# Nanobody substitutions against a Bacillota pentapeptide repeat protein

The target is a pentapeptide repeat-containing protein from Bacillota: MIRIESHIEPTILDISSLVGAKLDNLYLHRAILIGQNLQNASLIKTDLRGAELDSANLSNTDLSESSLIVAFIENANLSNARLVNARLIGACLNNANLEYADLTGADIGGTNFKGAKLFGAKLLCHRINEAIFEGTYFDEYTKWPQEFDPISKGAILVDKKQINK

The starting nanobody, numbered sequentially along its chain: QVQLVESGGGLVQPGGSLRLSCAASGSVSNLLLMGWYRQAPGEQRESVASMLLYGRINYADSVKGRFTISRDNAKNTVALQMNSLKPEDTAVYYCHAIEDSEYGYEEYWGQGTQVTVSS

Predicted complex (target, then binder):
Amino acid sequence: MIRIESHIEPTILDISSLVGAKLDNLYLHRAILIGQNLQNASLIKTDLRGAELDSANLSNTDLSESSLIVAFIENANLSNARLVNARLIGACLNNANLEYADLTGADIGGTNFKGAKLFGAKLLCHRINEAIFEGTYFDEYTKWPQEFDPISKGAILVDKKQINK
Amino acid sequence: QVQLVESGGGLVQPGGSLRLSCAASGSVSNLLLMGWYRQAPGEQRESVASMLLYGRINYADSVKGRFTISRDNAKNTVALQMNSLKPEDTAVYYCHAIEDSEYGYEEYWGQGTQVTVSS
């Protein structure tokens, strides 16, 4: 069994690991998941409002349609995560790895991306002009909405091709 | 219903200071997030500063070091101390709050207060 602590009420799961776990449609409001390894987990439609996910490994997760409103996701690994139609309003993604993440249809109003890595990420999302991109890193493969200029918002274009040769 | 009322806007010279204040009233006891957005003429609304119930603070880089957000959680008020004001800070400033409920959220917006920095 795994016990997920929360500022509200703990969640008890009859599973042996969070890695690859099926965590869809759960009530994890204000859950404490700092530094936890959730790689490959499914979190579709899960309520993670105000959850503490700082430094968590969320690589290759499916967070589609989840609520991450005001979640703390600083320094987390979200590489290759699906955040399709997720609600990220006011979330703290400072220094997060979002490489190849899919945020298509997400609501990022007030989301803080400072220091985050968006290499290859899809940012075809809602309320992009209300998010904080000062000091955010992206490359030529990052997909932005039409008429959005990330450089004018303080994001930094990085050429990753030279590094991989 | 939560209602947000801003105060403290006005006209100020470059380099001056203003303090914005916002009070939430209604049937809620605590708000998960309170903060400030601004909108200049012809621009999209942008986040300026926010402060979470648990003490975490976010600032837009353009205001960091010049603006200071504070909350009184018992009174459901949020304030923005704006120092070293620049003409670029001219905008309508909106109080913003997110209510914490068991199965959802509500966003609340104030009516806005004008800040004008005359060059």
């Amino acid at each position: 069994m795994i016990r997920i602590e929360s500022h509200i009420e703990p969640t008890i799961l009859d599973i042996s690991s969070l890695v690859g776990a099926k965590l869809d449609n759960l009530y994890l409001h204000r859950a404490i998941l700092i530094g936890q390894n959730l790689q490959n987990a499914s979190l579709i439609k899960t309520d993670l409002r105000g959850a503490e996910l700082d430094s968590a490994n969320l690589s290759n997760t499916d967070l589609s349609e989840s609520s991450l409103i005001v979640a703390f996701i600083e320094n987390a690994n979200l590489s290759n995560a699906r955040l399709v139609n997720a609600r990220l309003i006011g979330a703290c993604l400072n220094n997060a790895n979002l490489e190849y993440a899919d945020l298509t249809g997400a609501d990022i109003g007030g989301t803080n991306f400072k220091g985050a890595k968006l290499f290859g990420a899809k940012l075809l999302c809602h309320r992009i002009n209300e998010a904080i991109f000062e000091g955010t890193y992206f490359d030529e493969y990052t997909k932005w909405p039409q008429e959005f200029d990330p450089i004018s918002k303080g994001a930094i274009l990085v050429d990753k091709k030279q590094i991989n040769k | 219903q939560v209602q947000l009322v801003e105060s403290g806007g006005g006209l100020v010279q470059p380099g001056g200071s203003l303090r914005l204040s916002c009070a939430a009233s209604g049937s809620v006891s605590n708000l998960l997030l309170m903060g400030w957005y601004r909108q200049a003429p012809g621009e999209q609304r942008e986040s300026v500063a926010s402060m979470l119930l648990y003490g975490r603070i976010n600032y837009a880089d353009s205001v960091k070091g010049r603006f200071t957000i504070s909350r009184d959680n018992a009174k459901n008020t949020v304030a923005l101390q704006m120092n070293s004001l620049k003409p670029e800070d001219t905008a309508v400033y909106y109080c913003h709050a997110i209510e914490d409920s068991e199965y959802g959220y509500e966003e609340y917006w104030g009516q806005g207060t004008q800040v004008t920095v005359s060059s």

Every structure and binding outcome here is predicted from a modeled interface, not measured.

## CDR3 and the neighboring loops

With E107->I, predicted binding weakens sharply. This CDR3 glutamate forms a salt bridge with target R127, which isoleucine cannot do. The lost charge pair is a plausible cause, but the mutant has no reliable pose to check it against.

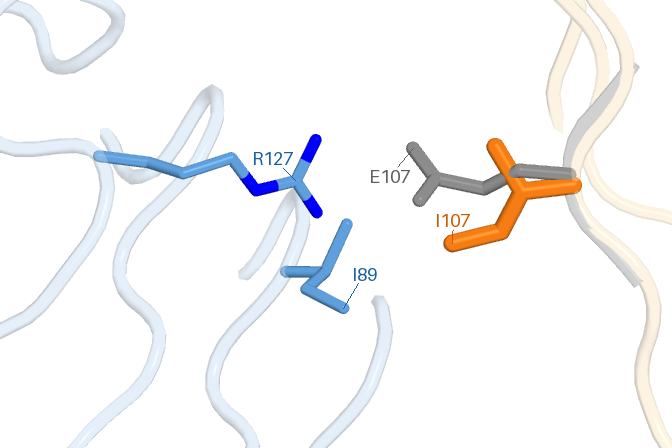
E107->I overlaid on the earlier pose by target I89 and R127, with the old side chain gray, the new one orange and target residues blue. Throughout, dashed lines are the polar contacts of just the one model drawn; the discussion ignores those that don't recur across predictions.

S101->V, compared with the working design, is predicted to roughly preserve affinity. Serine's backbone hydrogen bonds to target R49, whereas valine only grazes that residue. Hydrogen bonds from binder Y54 and N58 to target R30 and N112 also disappear, apparently at little net cost. Serine stays.

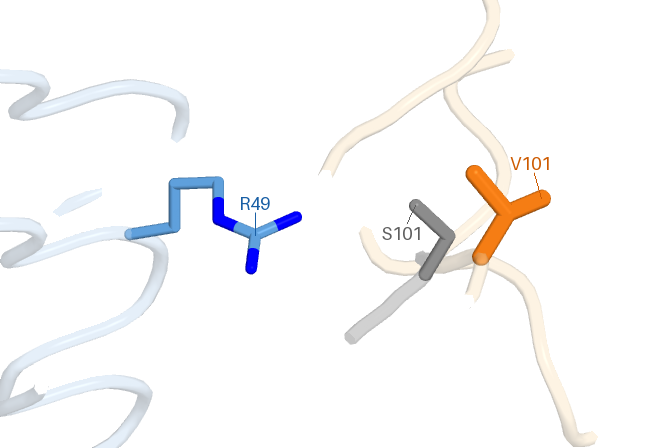
S101->V beside target R49.

Under D100->Q/E107->W, modeled affinity falls steeply. Binder D100 hydrogen bonds to target H29 and pairs with target R30, while E107 pairs with target R127. Removing two acids that face arginines probably hurts, though the mutant cannot be placed with confidence and the blame cannot be divided.

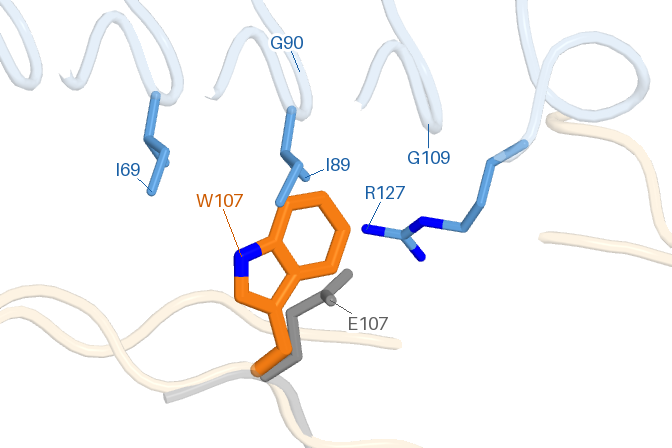
E107->W overlaid on the earlier pose near target I69, I89 and R127.

Carrying Y54->W/D100->P, the nanobody is predicted to bind far less readily. In CDR2, Y54 hydrogen bonds to target R30 and rests against R30 and F72. Tryptophan lacks its hydroxyl, while proline removes the D100 charge and constrains the backbone. Either could matter, and no dependable pose emerges.

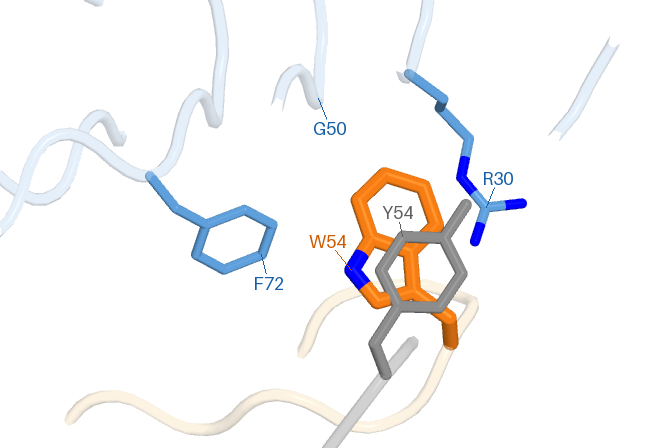
Y54->W with target R30, G50 and F72.

With E102->F, computed binding weakens. Binder E102 has no consistent target contact and the mutant's placement is uncertain, so the contacts do not explain this loss. The starting sequence remains the working design.

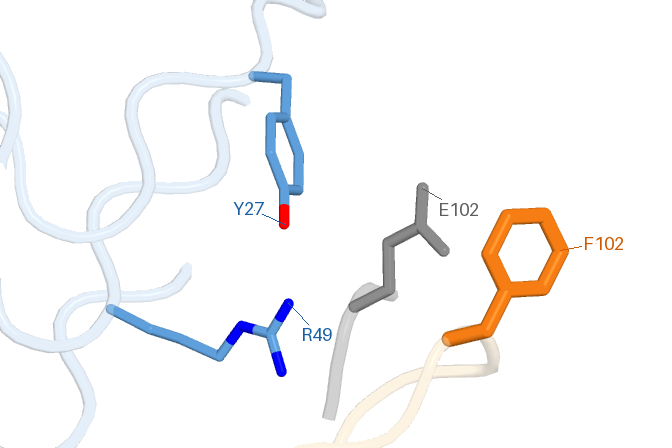
E102->F near target Y27 and R49.

L32->S/Y105->H is predicted to enhance affinity over the working design, and both substitutions carry forward. In CDR1, leucine packs against target V70, which serine only brushes. In CDR3, tyrosine lies against target I69 and I89, while histidine keeps just I69. The backbone hydrogen bond from binder G104 to target R49 also goes. These thinner contacts do not account for the gain, and neither substitution can be credited alone.

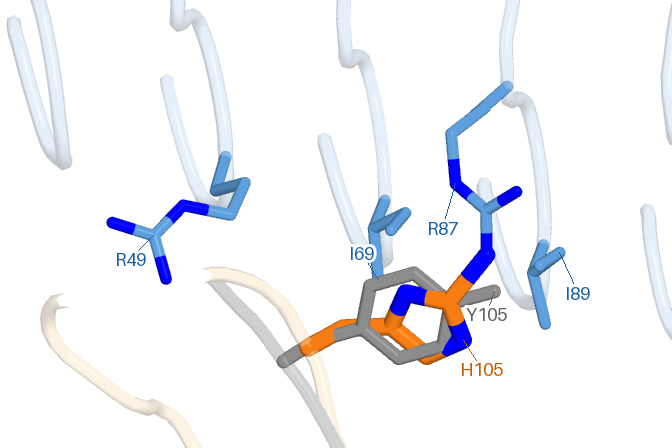
Y105->H among target R49, I69, R87 and I89.

Under Y54->Q/D100->N, predicted affinity moves downward. Glutamine still touches target F72 but gives up tyrosine's hydrogen bond and packing with target R30. Asparagine leans on target R49 in place of aspartate's hydrogen bond to target H29. The binder's G104 regains its backbone bond to R49, which seems too little to compensate.

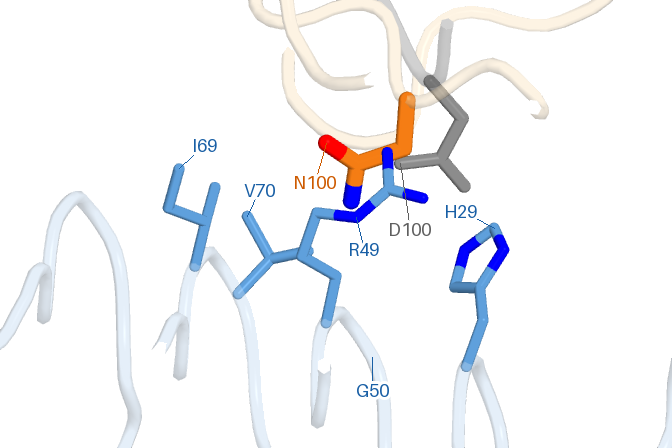
D100->N near target H29, R49, I69 and V70.

## CDR3 along the target's arginines

Given G104->D, the nanobody is expected to bind more readily, and this becomes the working design. Glycine scarcely reaches target R49, whereas aspartate makes a backbone hydrogen bond to it and a salt bridge with target R87. Binder E102 also gains a backbone bond to R49, and H105 settles against R87. An acid here probably anchors the loop against this basic patch.

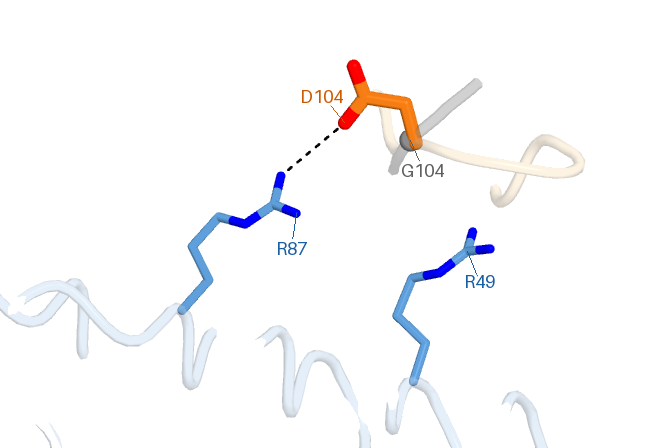
G104->D with target R49 and R87.

With H105->L, modeled binding weakens greatly. Leucine keeps the hydrophobic contacts with target I69 and I89 but loses histidine's packing and hydrogen bond with target R87. Binder D104 also loses its links to R49 and R87, and N58 its bond to target N112. Histidine appears to support a polar network that hydrophobic packing cannot replace.

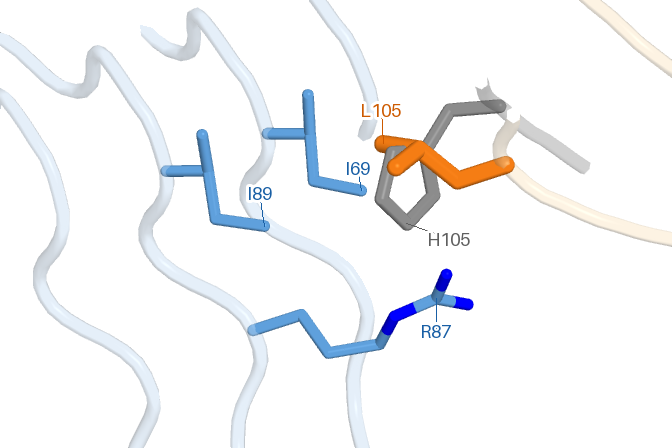
H105->L beside target I69, R87 and I89.

E102->I, set against the working design, is predicted to leave affinity about level and is not kept. Glutamate's backbone hydrogen bonds to target Y27 and R49 give way to a glancing contact with R49. Binder D100 gains packing against target H29, which may offset the loss.

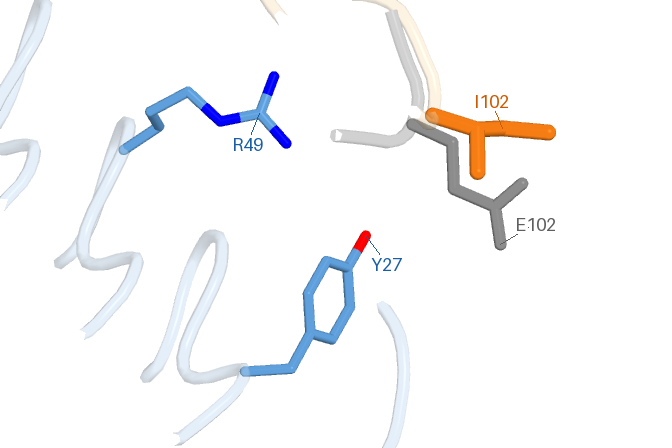
E102->I near target Y27 and R49.

Under Y103->F/H105->K, computed affinity drops. Tyrosine rests on target Y27, while phenylalanine merely skims target R49. Lysine retains packing with target I69 and R87, but loses I89 and the hydrogen bond and puts a positive charge beside R87. The salt bridge from binder D104 disappears too. Repulsion is a reasonable suspect, although the two substitutions are not tested separately.

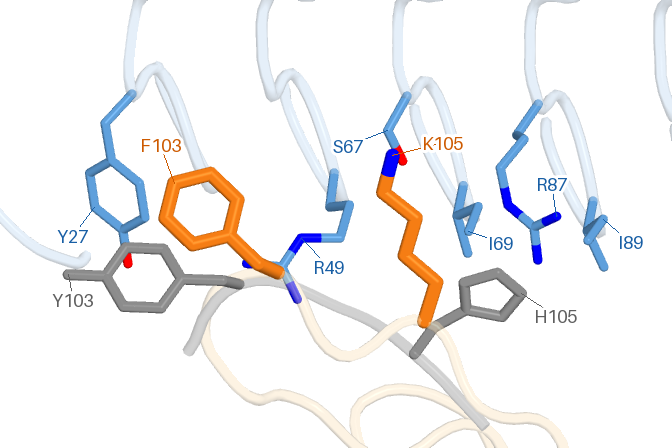
Y103->F/H105->K among target Y27, R49, I69, R87 and I89.

Bearing D104->S/E107->R, the nanobody is predicted to bind much less readily. The two acids form salt bridges with target R87 and R127, respectively, and binder E107 also touches target I89 and sits near the like-charged target D107. Serine removes one charge and arginine reverses the other, probably spoiling both bridges, but there is no trustworthy pose to confirm it.

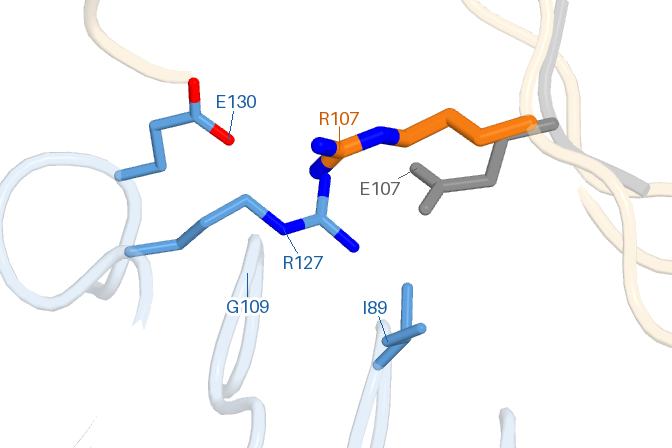
E107->R overlaid on the earlier pose near target I89, R127 and E130.

With S101->F, predicted binding weakens severely. Both residues make the same backbone hydrogen bond to target R49, so the contacts leave the drop unexplained. The loop may have trouble accommodating a bulky, rigid ring.

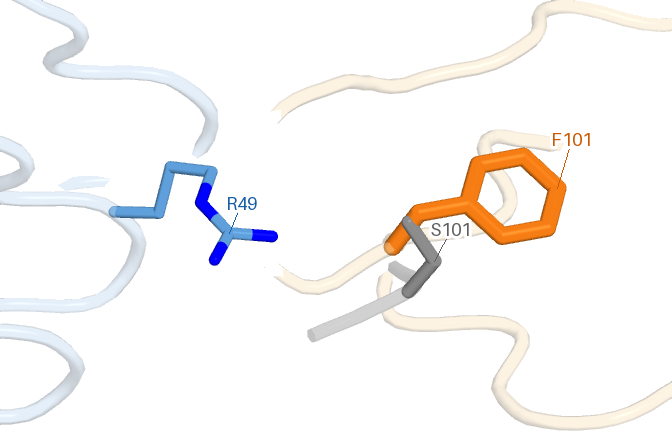
S101->F beside target R49.

S101->L, compared with the working design, is predicted to enhance affinity and is adopted. The backbone bond to target R49 again persists. Since valine is neutral in the starting background and phenylalanine is strongly disfavored in this one, hydrophobicity alone is not the answer. Leucine's size and shape may suit the loop, though the contacts do not show how.

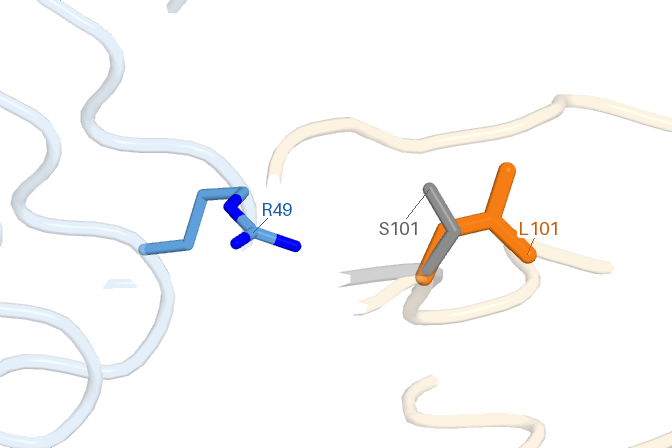
S101->L beside target R49.

## Around target R30, F72 and N112

Under N30->D/N58->E, modeled affinity moves upward, and both substitutions join the working design. In CDR1, N30 has no stable partner, but aspartate forms a salt bridge with target R30. In CDR2, glutamate preserves asparagine's hydrogen bond to target N112.

Nearby, binder L53 gains packing against target R30 and F72, and Y54 trades packing on R30 for target H7. Framework Y37 loses its hydrogen bond to the backbone of target G110. The new salt bridge is an attractive explanation, but the gain belongs to the pair.

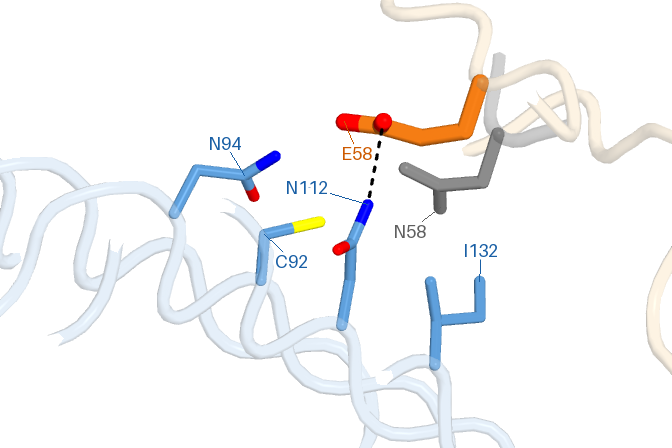
N58->E among target C92, N94, N112 and I132.

Carrying D100->N, the nanobody is expected to bind less readily. Aspartate now bridges to both target R30 and R49, besides packing against and hydrogen bonding to target H29. Asparagine makes only faint contact with H29 and R49. Because the two side chains are nearly the same size, this single substitution points to the charge as what matters.

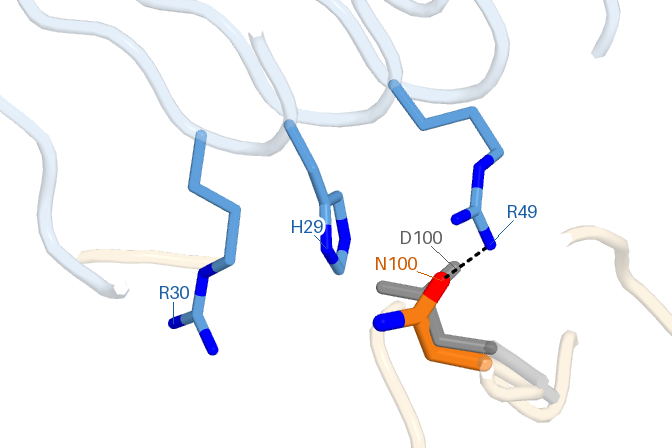
D100->N with target H29, R30 and R49.

With L53->F/D104->E, computed binding weakens, so neither is kept. Phenylalanine retains leucine's contacts with target R30, V70 and F72 and adds G50. Binder Y54 swaps a hydrogen bond to the G50 backbone for one to target H7, and R56 loses its salt bridge with target E52. Glutamate keeps the backbone bond to target R49 but misses the bridge to target R87. The ring may displace its CDR2 neighbors, the longer acid may fit poorly, or both.

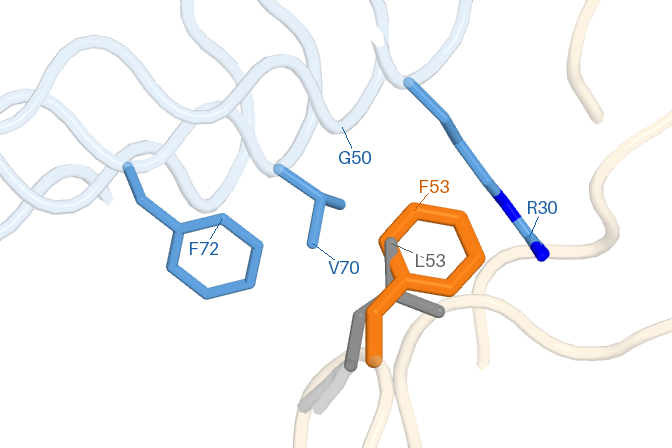
L53->F among target R30, G50, V70 and F72.

## The whole interface

The best design overall carries N30->D/L32->S/N58->E/S101->L/G104->D/Y105->H. It has a confidently modeled interface and is predicted to bind far better than the start.

Its sequence: QVQLVESGGGLVQPGGSLRLSCAASGSVSDLSLMGWYRQAPGEQRESVASMLLYGRIEYADSVKGRFTISRDNAKNTVALQMNSLKPEDTAVYYCHAIEDLEYDHEEYWGQGTQVTVSS

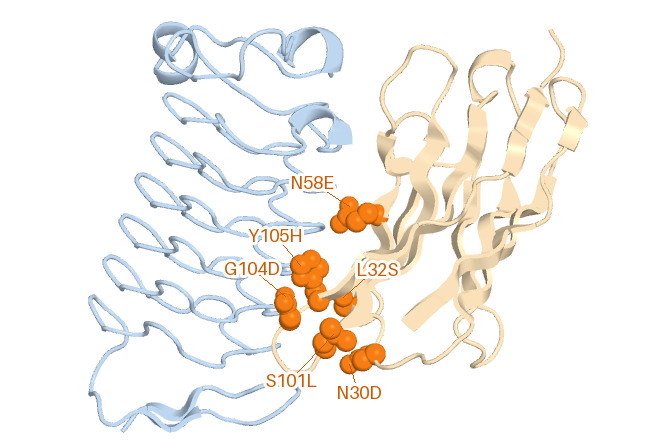
The final complex, with the target pale blue, the binder pale orange and side chains that differ from the start as orange spheres.

The predictions favor a binder that meets this target's arginines with well-placed acids: D100 against target R30 and R49, D104 against target R87, E107 against target R127 and, as part of a paired change, D30 against target R30. They also favor histidine at binder position 105, where it both packs on target I69 and I89 and hydrogen bonds to R87. Binder positions 101, 102 and 104 hold target R49 through backbone hydrogen bonds, with leucine the preferred side chain at 101.

In the favored model, binder L33, L52, L53, Y54 and I98 supply hydrophobic cover for target I69, V70 and F72. Around them, binder R56 pairs with target E52 and D54, binder E58 hydrogen bonds to target N112, and framework R45 and D61 pair with target E130 and K114. Most of these positions are never varied, so their preferences are less certain.

The predictions argue against removing the CDR3 salt bridges, putting phenylalanine at 101 or 102, or replacing H105 with leucine. Paired mutants also suggest caution with positive charges beside target R87 or R127, and with a longer acid at 104.